Biochemist: Methionine turns up all over this site on our target, a DUF4412 domain-containing protein from Xanthomonadales.

Target: MIFARSRAALPRLVFAAALLVSGTALAGPKEDMLALSKKFLALRSYHVTMISSDKRVPKTEMDFVAPDRYRMDSPPMGAQYMIGDTMYMTVDGRTMRIPMPKGMVSQWREPTRVFREVNALQIEALGTEAVNGKPAKKYRFAQSGAQATSTLMWVGADGYPIKMETSGGAGKRAYTMTMFYSRFNDPSIKIDIPK

Starting nanobody: QVQLVESGGGSVQPGESLRLSCQASGRFFGILFMAWYRQAPGKQRELVARILYDGSTVYGDSAWGRFTISRDNTRNTVYLQMTSLNVEDTAVYYCNGFFLSSRYPFYVEDYWGRGTQVTVSS

Backbone model:
């Protein structure tokens, strides 16, 4: 452990990736994902509900407002904000302002990085499947190596990801995190620095 | 998961000094801050000192001017140097840390050590 940054094993695409697609019928799955990445990075706002298979991790609600504002609500911690290079959270009943390393959060949305990560994926189209009663195109992403993970993504008719599911680990350490995306470009989503 | 282990507690006389240590181990993406809290019998747990990622510090009222929090990033350790101890400082001292999860994006986890007893008596 270090007071400096620890290198996390979690796939960074979980943070940045909601990738992709309005490809033509002629585009391959990777071209579909690259196109979706561009569209997603252009979003002004969205909402995410995150659900972990680990029952110790509470259901988390997240809002995003471009270019760099995030609000997460994860009981019992209450609302946590990442705005620019600063985290805000309540500790002992008071709002704390916690500086973070420059660029730590913004790297998740850096376009060159995002496209490099998509280009390194093995991507398989899995056809169409319903999500909450609406048809969605399903894709599988696999990363091999020391930190193998598997990610499923469902892309709605408007070309945005509506569900993602990442699985990793083995045996008793197996985990799944499911994310539901909604409220794309919803102007009612606002994130202000907490008082 | 993260483990926090305190050491350095003990019995001392008024006016003496002690240095507490807390070593963190385990898997995490990053540390937001580390802190010392204390709880005397029949009292609520109170903040003693906190050191943030950037090295800035916050002290509780009871620690002001007498205690110093510091860290050694190479040993994953935070320290509390306590001077001019008095009987009111008798308490269990707990290490606390807030960590960015290595498994779940944006998820913050807090961890507590088991505590180390500090007793000041003549």
């Amino acid at each position: 452990m270090i007071f400096a940054r620890s290198r996390a094993a979690l796939p960074r695409l979980v943070f940045a990736a909601a990738l992709l697609v309005s490809g033509t019928a002629l585009a391959g799955p990777k071209e579909d994902m690259l196109a979706l990445s561009k569209k997603f990075l252009a979003l002004r706002s969205y909402h995410v509900t995150m659900i972990s298979s680990d029952k110790r991790v509470p259901k988390t609600e997240m809002d995003f407002v471009a270019p760099d504002r995030y609000r997460m609500d994860s009981p019992p911690m209450g609302a946590q904000y990442m705005i620019g290079d600063t985290m805000y959270m309540t500790v002992d009943g008071r709002t704390m302002r916690i500086p973070m390393p420059k660029g730590m959060v913004s790297q998740w949305r850096e376009p060159t990085r995002v496209f490099r990560e998509v280009n390194a994926l093995q991507i398989e189209a899995l056809g169409t499947e319903a999500v909450n009663g609406k048809p969605a195109k399903k894709y599988r992403f696999a990363q091999s190596g020391a930190q193998a993970t598997s990610t499923l993504m469902w892309v709605g008719a408007d070309g945005y990801p509506i569900k993602m599911e990442t699985s990793g680990g083995a045996g008793k350490r197996a985990y799944t995190m499911t994310m539901f995306y909604s409220r794309f470009n919803d102007p009612s989503i606002k994130i202000d620095i907490p008082k | 998961q993260v483990q926090l282990v305190e050491s350095g507690g003990g019995s001392v006389q008024p006016g003496e000094s002690l240095r507490l240590s807390c070593q963190a181990s385990g898997r995490f993406f990053g540390i937001l801050f580390m802190a010392w809290y204390r709880q005397a019998p029949g009292k609520q747990r109170e903040l003693v000192a906190r050191i943030l990622y950037d090295g800035s510090t916050v002290y509780g009222d009871s620690a002001w001017g007498r205690f110093t929090i510091s860290r050694d990033n190479t040993r994953n350790t935070v320290y509390l140097q306590m001077t001019s101890l008095n009987v009111e400082d008798t308490a269990v001292y707990y290490c606390n840390g807030f960590f960015l999860s290595s498994r779940y994006p944006f998820y913050v986890e807090d961890y507590w050590g088991r505590g180390t007893q500090v007793t000041v008596s003549s």

How do they meet?

Structural biologist: The nanobody's CDR loops lie against methionine-rich strands and neighboring loops and helices. All structures and binding outcomes here come from computation, not measurement. Numbering runs sequentially along each chain, and every mutation is in the nanobody.

Biochemist: Take arginine 27 to lysine with isoleucine 31 to phenylalanine, in CDR1.

Structural biologist: The predicted effect is strongly negative, and the variant has no reliable docking. Arg27 has no stable contact, while Ile31 rests on target Met1. An aromatic ring may fit poorly there, but either mutation could be responsible.

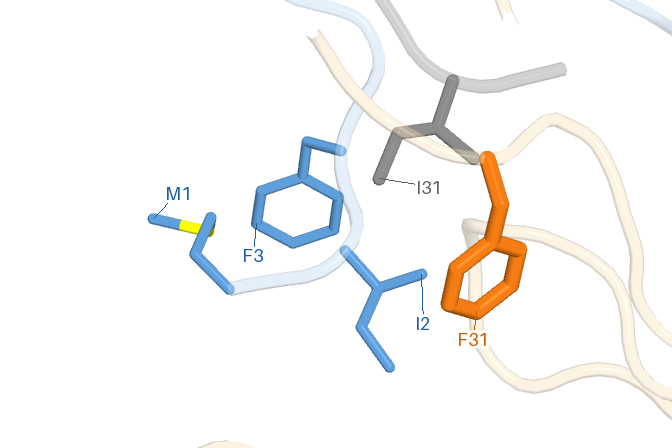
Isoleucine 31 to phenylalanine near target Met1, Ile2 and Phe3, with old side chains gray, new ones orange and target residues blue. The close-ups each come from a single predicted structure, whose polar contacts are dashed; the text goes by what most predictions agree on, which may be fewer bonds.

Biochemist: What about proline 105 to leucine and phenylalanine 106 to methionine, in CDR3?

Structural biologist: That is expected to be a much weaker binder, with no dependable placement. Pro105 lies against target Val14, Phe15 and Met177, and Phe106 among target residues including Met72 and Trp108. Flexible chains may fill this hydrophobic patch less well than rings.

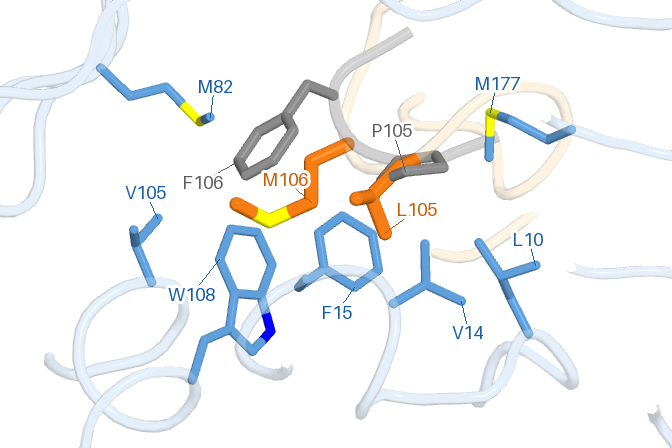
Proline 105 to leucine and phenylalanine 106 to methionine, overlaid on the earlier pose, near target Val14, Phe15 and Trp108.

Biochemist: And phenylalanine 28 to leucine with tyrosine 107 to leucine?

Structural biologist: They are computed to be highly unfavorable, leaving the binding mode uncertain. Phe28 only grazes target Ile2, whereas Tyr107 covers target Val57 and Pro58, so I suspect the tyrosine is the greater loss.

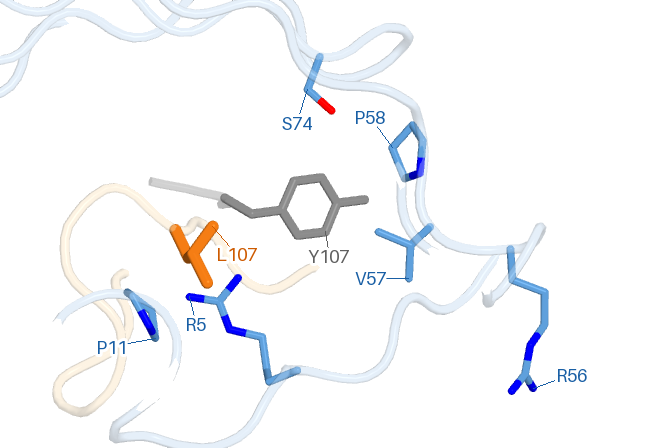
Tyrosine 107 to leucine near target Arg56, Val57 and Pro58.

Biochemist: Suppose we combine phenylalanine 29 to asparagine, glycine 30 to aspartate and serine 102 to aspartate.

Structural biologist: The predicted effect is positive, and this variant replaces the start as the reference, our best so far. Position 29 trades packing on target Met104 for a hydrogen bond to target Ser6. Asp30 skims target Phe3 and Ala4, and Asp102 has no lasting partner. Acidic groups may suit the arginine-bearing surroundings, though the contributions cannot be separated.

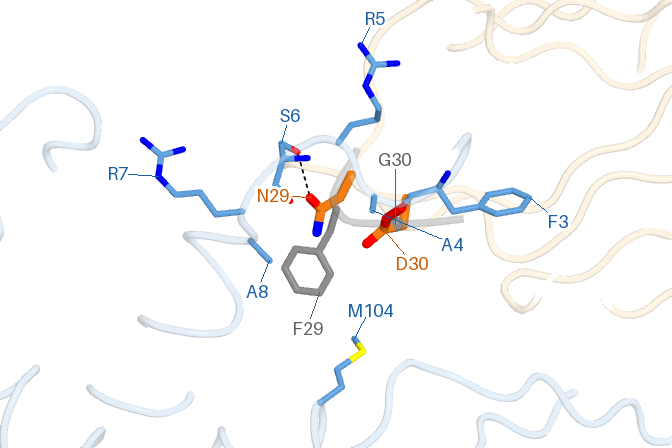
Phenylalanine 29 to asparagine and glycine 30 to aspartate near target Phe3, Ala4, Ser6 and Met104.

Biochemist: How about asparagine 29 to phenylalanine, with leucine 52 to isoleucine and tyrosine 53 to phenylalanine in CDR2?

Structural biologist: Together they are predicted to destabilize the complex. Ile52 gains packing on target Met96 and Ile98, and Phe53 keeps target Met100 and Pro101. However, Phe29 returns to target Met104, and hydrogen bonds to target Ser6 and, from Tyr104, to target Asp54 disappear. The added packing apparently does not compensate.

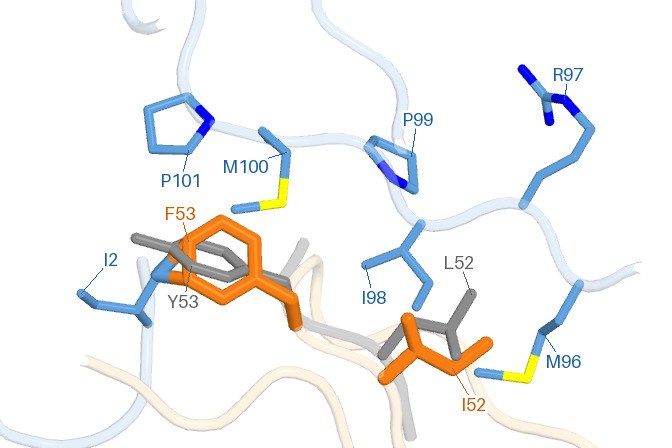
Tyrosine 53 to phenylalanine and leucine 52 to isoleucine near target Met96, Ile98, Met100 and Pro101.

Biochemist: What does tyrosine 104 to leucine do alone?

Structural biologist: The predicted effect is neutral, so the reference stands. Leucine gives up the hydrogen bond to target Asp54, but keeps target Val57 and Met177 and reaches Met50 and Thr60. Here nonpolar contact seems an even trade.

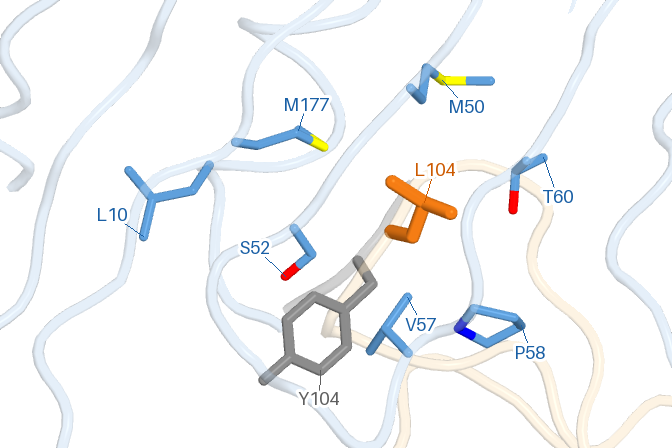
Tyrosine 104 to leucine near target Met50, Val57, Thr60 and Met177.

Biochemist: Consider leucine 32 to glutamate, leucine 52 to tyrosine and tyrosine 104 to tryptophan.

Structural biologist: These are computed to be very unfavorable, and no convincing complex emerges. Leu32 sits on target Met87 and Met100, poor company for a charge. Larger rings might also crowd position 52, near target Met96, or 104, against target Ser52 and Val57.

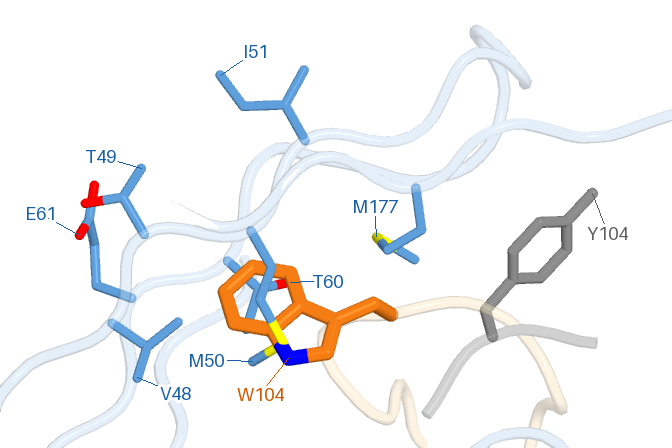
Tyrosine 104 to tryptophan, overlaid on the earlier pose, near target Met50, Thr60 and Met177.

Biochemist: And serine 101 to aspartate?

Structural biologist: It is predicted to stabilize the complex, and becomes part of the reference. Serine has no consistent contact, but aspartate forms a salt bridge with target Arg56, as does the nanobody's Glu109 now. That pairing probably outweighs losing Tyr104's hydrogen bond to target Asp54 and Leu32's contact with target Met100.

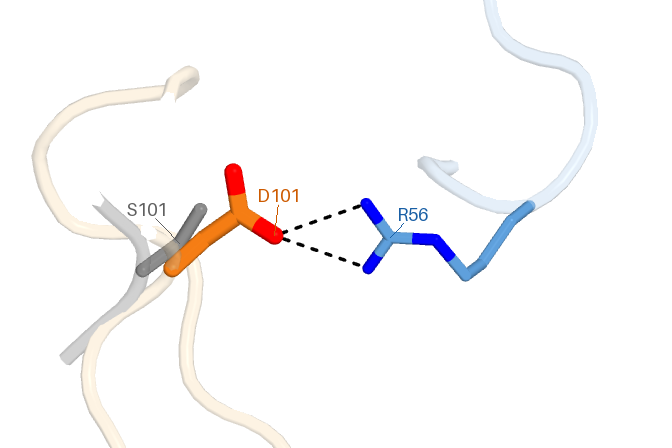
Serine 101 to aspartate beside target Arg56.

Biochemist: What happens with arginine 27 to tyrosine plus tyrosine 53 to phenylalanine?

Structural biologist: Predicted binding is essentially unchanged, and neither is kept. Tyr27 packs against target Arg173, removing a close approach of positive charges, while Phe53 retains target Met100 and Pro101. Relieving that repulsion brings no evident gain in this pairing.

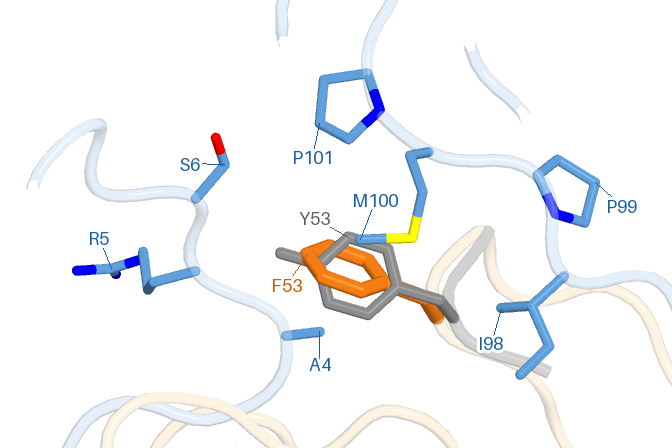
Tyrosine 53 to phenylalanine near target Ala4, Met100 and Pro101.

Biochemist: Glycine 26 to phenylalanine?

Structural biologist: This variant is expected to be a far weaker binder. Neither residue holds a target contact, so the cause looks indirect. Glycine may allow a backbone shape that phenylalanine resists; elsewhere, Asp101 loses its salt bridge and the nanobody's Asp54 leaves target Pro99.

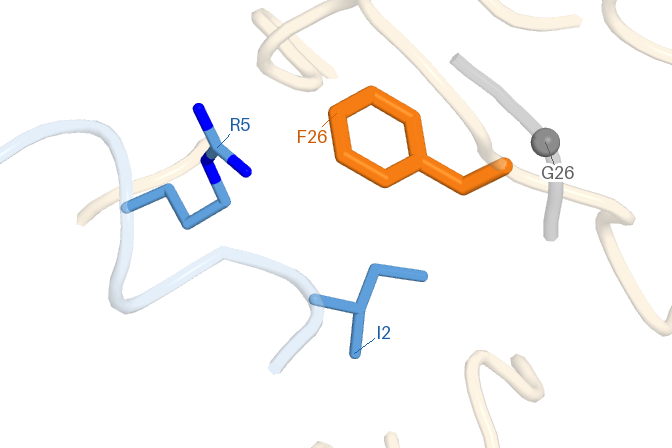
Glycine 26 to phenylalanine with target Ile2 and Arg5.

Biochemist: What of asparagine 29 to phenylalanine, phenylalanine 98 to lysine and aspartate 101 to serine?

Structural biologist: The predicted effect is negative, and the nanobody shifts. Phe29 settles on target Leu10, and Lys98 keeps target Met89, although it brings charge to a nonpolar spot. The salt bridges from positions 101 and 109 to target Arg56 vanish, plausibly part of the cost.

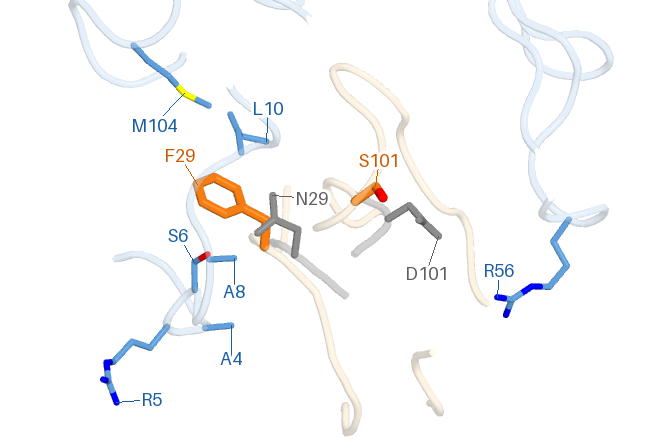
Asparagine 29 to phenylalanine and aspartate 101 to serine with target Ser6, Leu10 and Arg56.

Biochemist: And aspartate 30 to glycine, aspartate 101 to serine and tyrosine 107 to leucine?

Structural biologist: They are predicted to destabilize the complex greatly, moving the nanobody. Position 30 makes only glancing contact either way, but Ser101 cannot form the salt bridge. Leu107 abandons target Val57, Pro58 and tyrosine's hydrogen bond to the Arg56 backbone. The grip on that target loop seems to suffer from both sides.

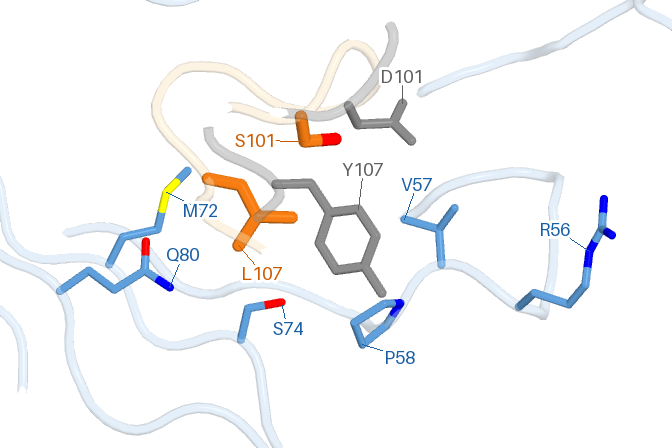
Tyrosine 107 to leucine and aspartate 101 to serine with target Arg56, Val57 and Pro58.

Biochemist: How do tyrosine 104 to histidine and phenylalanine 106 to tyrosine fare?

Structural biologist: The variant is expected to be a stronger binder, making it the new reference. The smaller His104 keeps the hydrogen bond to target Ser52 while releasing Tyr175 and Met177. Phe106 touches target Met72 and Trp108; Tyr106 instead spans Val14, Met50, Val57, Thr60, Met72 and Met177. Histidine may make room for its neighbor, but neither mutation is assessed alone.

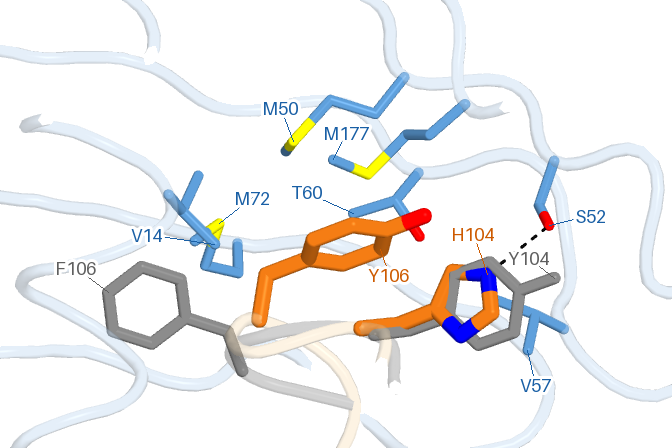
Tyrosine 104 to histidine and phenylalanine 106 to tyrosine near target Met50, Ser52, Met72 and Met177.

Biochemist: Phenylalanine 98 to tryptophan?

Structural biologist: It is computed to make little difference, so phenylalanine stays. Both rings rest on target Met89 and Val91, and the extra bulk finds no new partner.

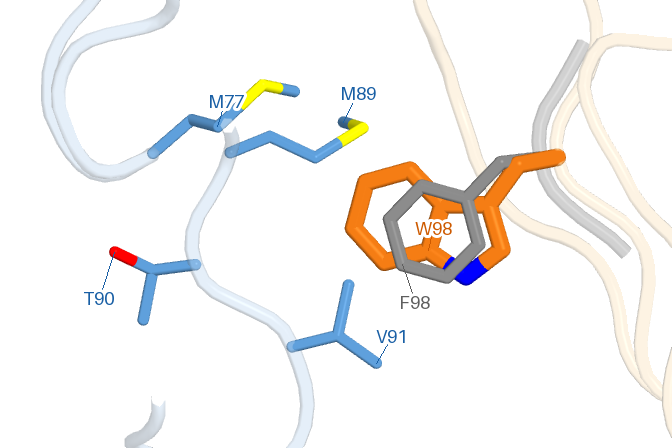
Phenylalanine 98 to tryptophan beside target Met89 and Val91.

Biochemist: And isoleucine 31 to threonine, tyrosine 53 to phenylalanine and valine 108 to proline?

Structural biologist: The predicted effect is severely negative, with no trustworthy pose. In the reference, Ile31 meets target Phe3, Tyr53 target Met100 and Pro101, and Val108 target Gln80. Phe53 appears in a neutral variant, so suspicion falls on threonine's polarity or proline's backbone constraint.

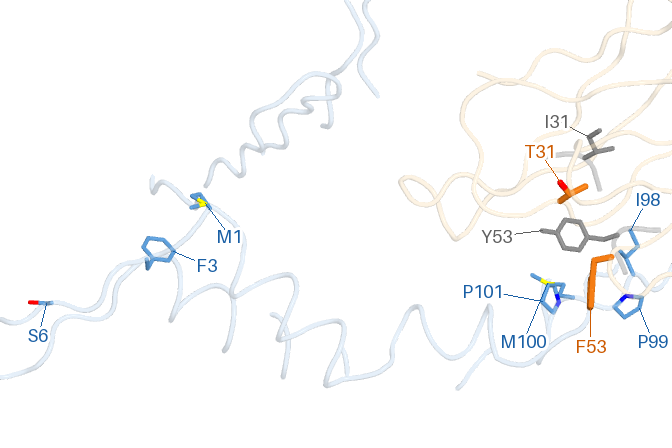
Tyrosine 53 to phenylalanine and isoleucine 31 to threonine near target Phe3, Met100 and Pro101.

Biochemist: Which design comes out best overall?

Structural biologist: The one carrying Asn29, Asp30, Asp101, Asp102, His104 and Tyr106. It is expected to be a much stronger binder than the start, with a confidently modelled interface.

Final nanobody: QVQLVESGGGSVQPGESLRLSCQASGRFNDILFMAWYRQAPGKQRELVARILYDGSTVYGDSAWGRFTISRDNTRNTVYLQMTSLNVEDTAVYYCNGFFLDDRHPYYVEDYWGRGTQVTVSS

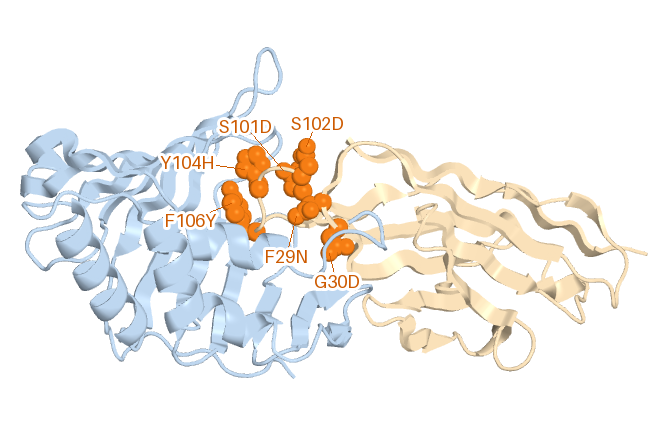
The final complex, with the target pale blue, the nanobody pale orange and side chains that differ from the start as orange spheres.

Biochemist: So what does this target want?

Structural biologist: The predictions favor a hydrophobic center with charge pairing around it. Nanobody Pro105 and Tyr106 cover the patch around target Val14 and Met177, Tyr107 holds target Val57 and Pro58, and Leu32, Phe33 and Phe98 meet the methionine-rich strands. Position 104 accepts leucine, though the best design pairs histidine there with Tyr106.

Among the charges, Asp101 has the clearest support, joining Glu109 at target Arg56. In the final model, Asp102 pairs with target Arg173, and nanobody Arg50 with target Asp92.

The predictions argue against bulk at Gly26 and, less certainly because those mutations come in groups, against leucine at 107, phenylalanine at 29, charge at 32 or 98, replacing Ile31, and giving up the rings at 105 and 106.